The target is an HS6-type ribosomal protein (S12/L30/L7a family) from Oscillospiraceae, possibly a single domain of it. The site is a largely helical surface, with a hydrophobic center bordered by charged side chains.

Target sequence: MSSNGKSGILSMSRKAGKIVMGMDMVKDACSLGNAKAVFTAADISEKSLKEVRYTCARYEVKLYALGMTMDEVALGLGKRVGVVAMTDAGFAKSCAKGLEEIVIDRNEFGI

Starting minibinder, 68 residues: QSPEEARRAFEALSREEQEQKLEAFKDVVEDYEENKDSYSEAEKRDKRRVIRVLAEQTGYFEWFFANQ

Target Met12 and Phe91 form that center, with Lys15, Lys18, Asp88 and Lys97 around it. The binder lays its second and third helices across the site. Nothing here is measured in a lab: both the structures and the effects of replacements are computed predictions. Each candidate is made from the current lead, initially the starting design, and compared with it.

The first candidate is K21I + R49W. In binder helix 2, Lys21 rests against target Gly8 and Met12; in helix 3, Arg49 hydrogen-bonds to the backbone of target Ala16, near the like-charged target Lys18. The modelled interface deteriorates. Ile21 keeps the same partners, while Trp49 touches Ala16 without the hydrogen bond, a loss that may outweigh any relief from repulsion.

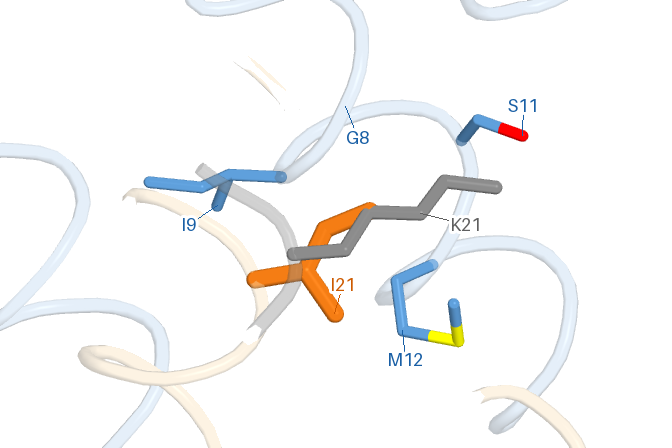
K21I near target Gly8 and Met12, with the old side chain gray, the new one orange and target residues blue. Each close-up shows one of several predicted models, with close polar atoms joined by dashes; some don't hold up in repeat predictions, and the text doesn't count them.

Q57I + T58N changes neighbors in helix 3, where Gln57 lies against target Lys15 and Thr58 grazes target Met12. This candidate is expected to be a much weaker binder. Ile57 still meets Lys15, but Asn58 makes no lasting contact and binder Val53 loses target Lys15 and Ala16, suggesting that the helix sits less snugly.

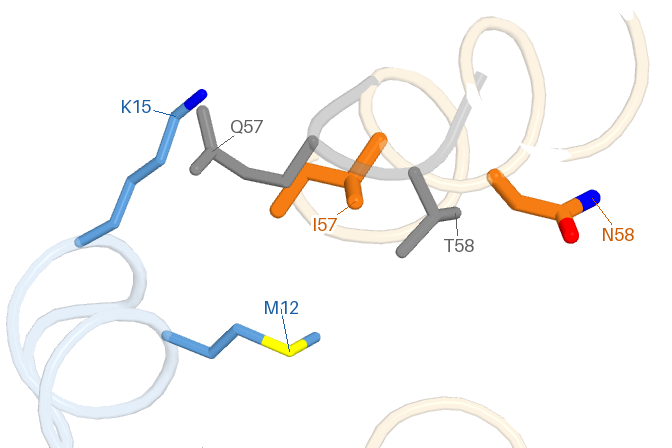
Q57I + T58N beside target Met12 and Lys15.

In A24V + Q57Y, the residues replaced are Ala24, which skims target Ile9, Met12 and Ser94 from helix 2, and Gln57, beside target Lys15. The modelled interface deteriorates sharply. Yet Val24 packs against target Ile9, Met12 and Phe91, and Tyr57 touches Met12 and Lys15 while hydrogen-bonding to target Ser11. These added contacts do not explain the result.

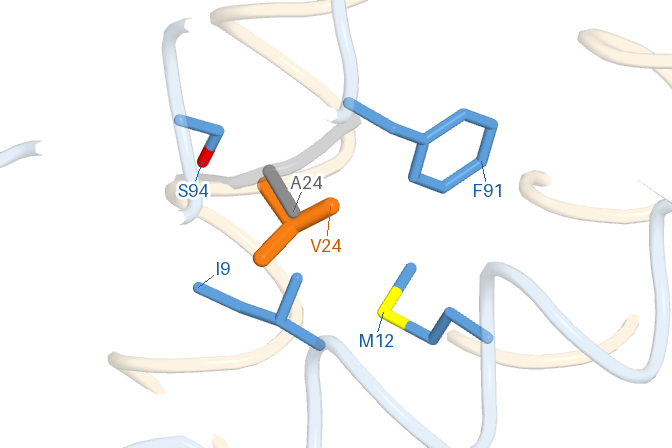
A24V among target Ile9, Met12, Phe91 and Ser94.

A24G + D46E removes the methyl group of that same alanine and lengthens Asp46, which forms a salt bridge from helix 3 to target Lys18. Predicted binding is far weaker, and the binder cannot be placed reliably. Glycine may loosen the helix, or glutamate may misplace the charge; their effects cannot be separated.

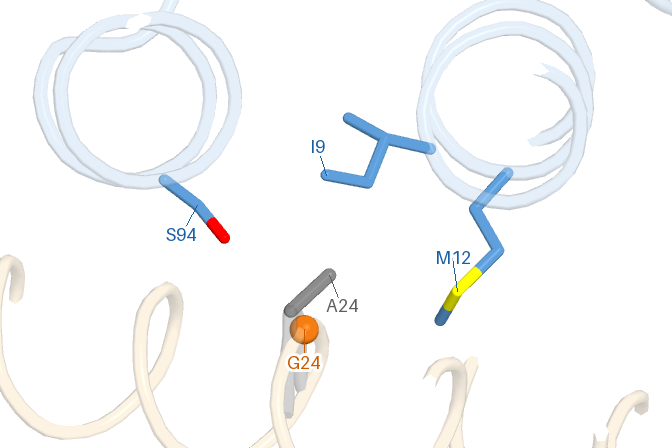
A24G, laid onto the earlier design's pose, with target Ile9, Met12 and Ser94.

Next is K21Q + F25K, both in helix 2. Lys21 contacts target Gly8 and Met12, and Phe25 just brushes that methionine. The modelled interface becomes much worse. Gln21 retains both partners, while Lys25 finds no stable one. Trading an aromatic ring for a charge beside the hydrophobic center is a plausible cost.

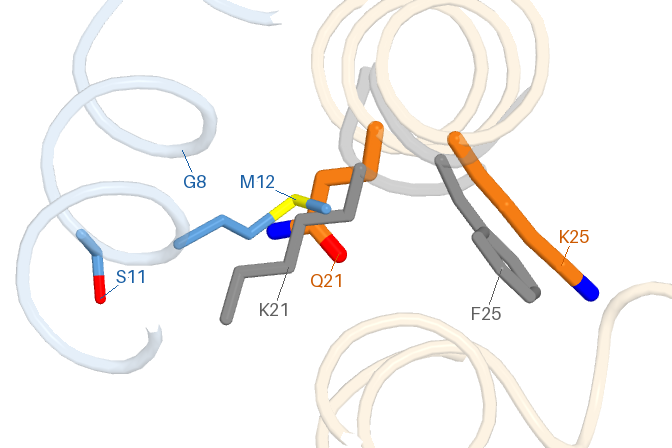
K21Q + F25K with target Gly8, Ser11 and Met12.

Q20H + V50Y involves both helices: Gln20 hydrogen-bonds to the backbone of target Gly5 and Gly8, and Val50 leans on target Lys18. The candidate is expected to bind far more weakly, and no dependable binding arrangement emerges. Histidine may fail to reproduce glutamine's hydrogen-bond geometry, and tyrosine may be too large for valine's place.

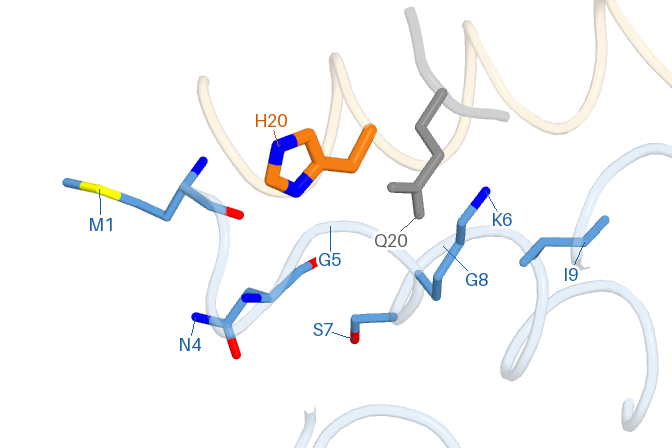
Q20H by the target's N-terminal stretch, including Gly5, Gly8 and Ile9.

K21L + E23Q replaces the lysine lying over target Gly8 and Met12, along with Glu23, the helix 2 salt-bridge partner of target Lys97. Predicted binding is essentially unchanged, so the current lead stays. Leu21 keeps both contacts, Gln23 only grazes target Ser94 and Lys97, and binder Ala24 gains a backbone hydrogen bond to Ser94. The salt bridge appears dispensable in this setting.

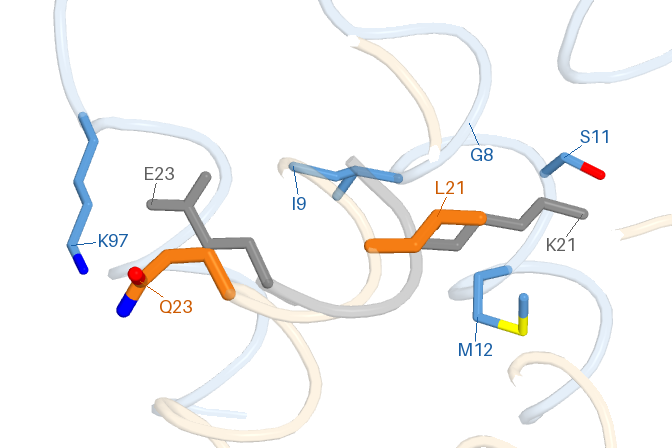
K21L + E23Q with target Gly8, Met12 and Lys97.

K21E + Q57Y reverses the charge next to target Gly8 and Met12 and puts a ring where Gln57 meets target Lys15. The modelled interface deteriorates greatly. Tyr57 stays on Lys15, but Glu21 loses Met12, and the hydrogen bonds to target Gly5 and Ala16 disappear. Glutamate probably covers methionine less well than lysine's longer hydrocarbon stem, although Tyr57, shared with an earlier poor candidate, is also suspect.

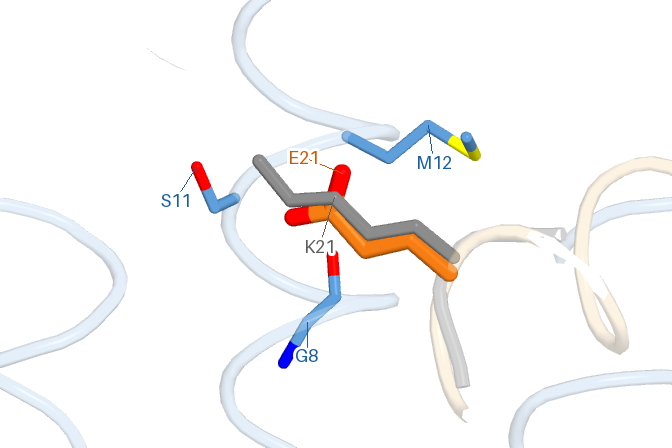
K21E near target Gly8, Ser11 and Met12.

In E16Y + L54F, Glu16 of helix 2 initially touches target Ser2, and Leu54 of helix 3 sits on target Met12 and Phe91. A much weaker binder is expected, with no trustworthy placement from which to read contacts. The rigid phenyl ring may not fit where leucine does, though Tyr16 could contribute.

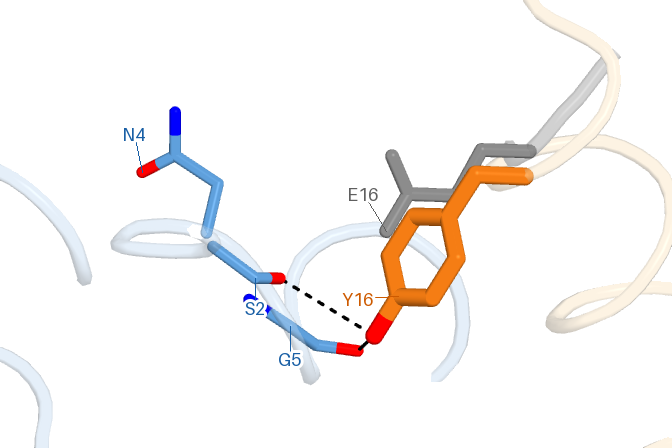
E16Y beside target Ser2, Asn4 and Gly5.

E23F + V50L alters the glutamate paired with target Lys97 and the valine against target Lys18. The modelled interface worsens markedly. Phe23 cannot form the salt bridge, and although Leu50 reaches target Phe91, binder Arg49 and Val53 lose their hold on target Ala16. Since losing that bridge is tolerated in K21L + E23Q, extra bulk displacing helix 3 seems the likelier cause.

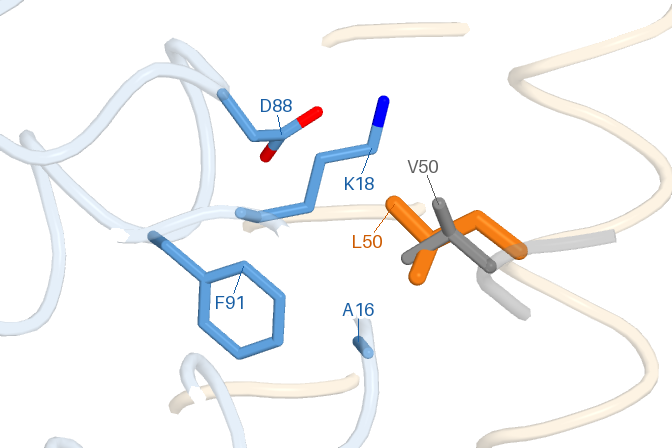
V50L among target Ala16, Lys18, Asp88 and Phe91.

R15E + Q57E changes Arg15, which has no persistent target contact from helix 2, and Gln57, against target Lys15. This candidate is expected to be a stronger binder and becomes the current lead, carrying both replacements forward. Glu57 forms a salt bridge with Lys15 and packs against both it and target Met12. Charge pairing is the likely benefit, though Glu15 may also suit this lysine-rich surface from a distance.

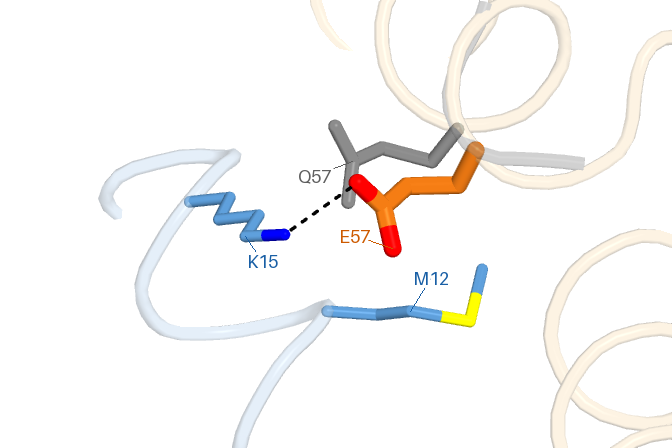
Q57E with target Met12 and Lys15.

D27Q + V50Y follows. In the current lead, Asp27 of helix 2 touches target Gly90, Lys93 and Ser94 and pairs with target Lys97, while Val50 still meets target Lys18. Predicted binding falls steeply, and the binder's position becomes uncertain. Both candidates containing Tyr50 behave this way, which points to crowding there without clearing Gln27.

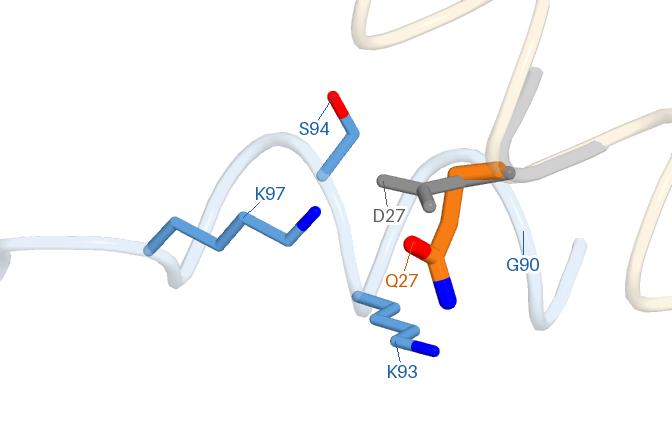
D27Q, laid onto the earlier design's pose, with target Gly90, Lys93, Ser94 and Lys97.

S14V + D27E replaces Ser14, a loop residue with no regular target partner, and extends the aspartate paired with target Lys97. The modelled interface deteriorates. Glu27 bridges to both target Lys93 and Lys97, but binder Glu23 loses its packing against Lys97 and binder Ala24 its backbone hydrogen bond to target Ser94. The extra salt bridge may come at its neighbors' expense.

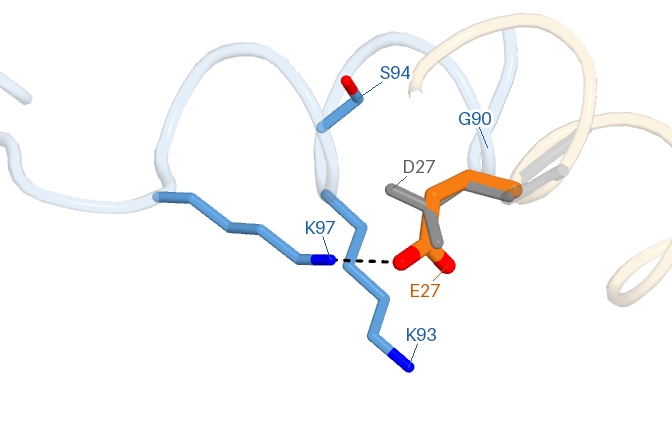
D27E near target Gly90, Lys93, Ser94 and Lys97.

S14V + L54W combines the same loop replacement with a change to the leucine on target Met12 and Phe91. The candidate is expected to be a far weaker binder and has no reliably modelled position. Tryptophan plausibly overfills the center, as phenylalanine may.

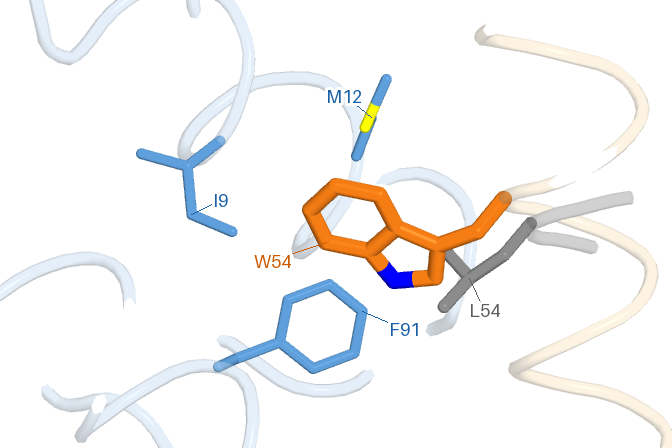
L54W with target Ile9, Met12 and Phe91.

A24T + F65Y changes Ala24, which now touches target Phe91 and bonds through its backbone to target Ser94, and Phe65 in helix 4, which lacks a steady target partner. The modelled interface holds about level, and neither replacement is kept. Thr24 meets target Ile9, Met12 and Phe91, and binder Tyr32 hydrogen-bonds to target Asp88, while binder Gln20, Glu23 and Asp27 lose some packing. Gains and losses may cancel.

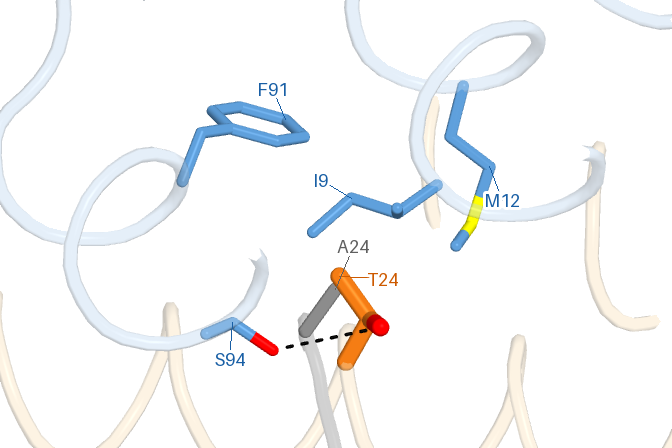
A24T among target Ile9, Met12, Phe91 and Ser94.

S14P + D27A revisits the unengaged loop serine and the aspartate that contacts target Gly90, Lys93, Ser94 and Lys97. The modelled interface improves, and both replacements enter the current lead. Pro14 reaches target Met1, while Ala27 keeps only Gly90. Proline may steady the loop, and alanine favors helices and is cheaper to bury than a charge; either could offset the lost salt bridge.

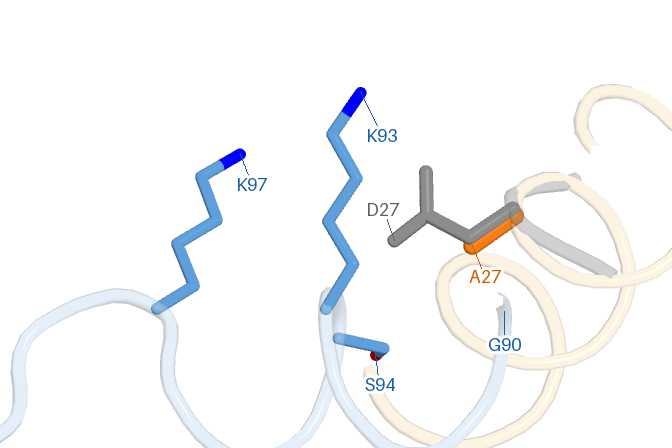
D27A beside target Gly90, Lys93, Ser94 and Lys97.

P14R + L54W replaces the proline touching target Met1 and the leucine covering target Met12 and Phe91. A much weaker binder is expected. Arg14 merely brushes target Asn4, and Trp54 keeps Met12 but loses Phe91. This again suggests that rings fit poorly at position 54, although removing the proline may also matter.

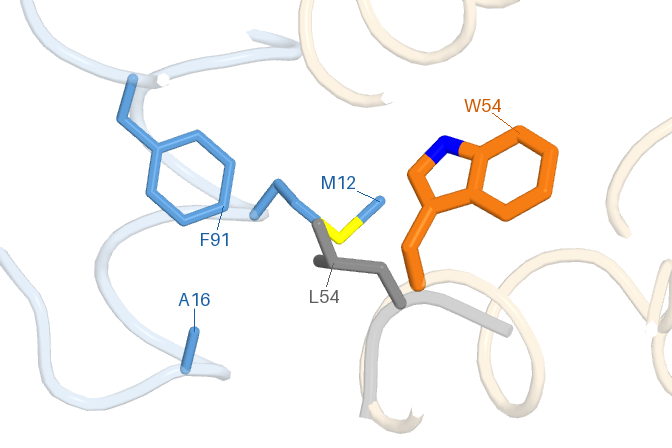
L54W near target Met12, Ala16 and Phe91.

The best design overall carries S14P + R15E + D27A + Q57E and is expected to be a far stronger binder than the starting design, with a confidently predicted interface.

Final sequence: QSPEEARRAFEALPEEEQEQKLEAFKAVVEDYEENKDSYSEAEKRDKRRVIRVLAEETGYFEWFFANQ

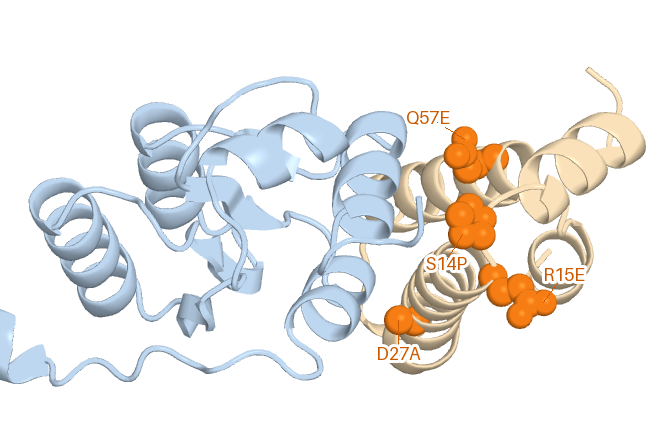
The whole final complex, with the target pale blue, the binder pale orange and side chains that differ from the start as orange spheres.

The predictions favor a binder that covers target Met12 and Phe91 with modest aliphatic side chains, here Ala24, Val28 and Leu54, helped by lysine or leucine at position 21. Threonine also appears tolerated at 24. Binder Val50 and Val53 seat helix 3, Gln20 and Arg49 hydrogen-bond to the target backbone, and Asp46 and Lys47 pair with target Lys18 and Asp88, respectively. The favored additions are glutamate at 57, facing target Lys15, together with glutamate at 15, and a small alanine at 27 together with proline at 14. Because these arrive in pairs, no single replacement can take the credit.

The same predictions argue against aromatic rings at binder positions 54 and 57, extra bulk at 50, glycine at 24, and giving up the hydrogen bonds to the target backbone, again on paired evidence. They favor a close fit at the center with well-placed charges around it, and do not consistently reward extra contacts or salt bridges.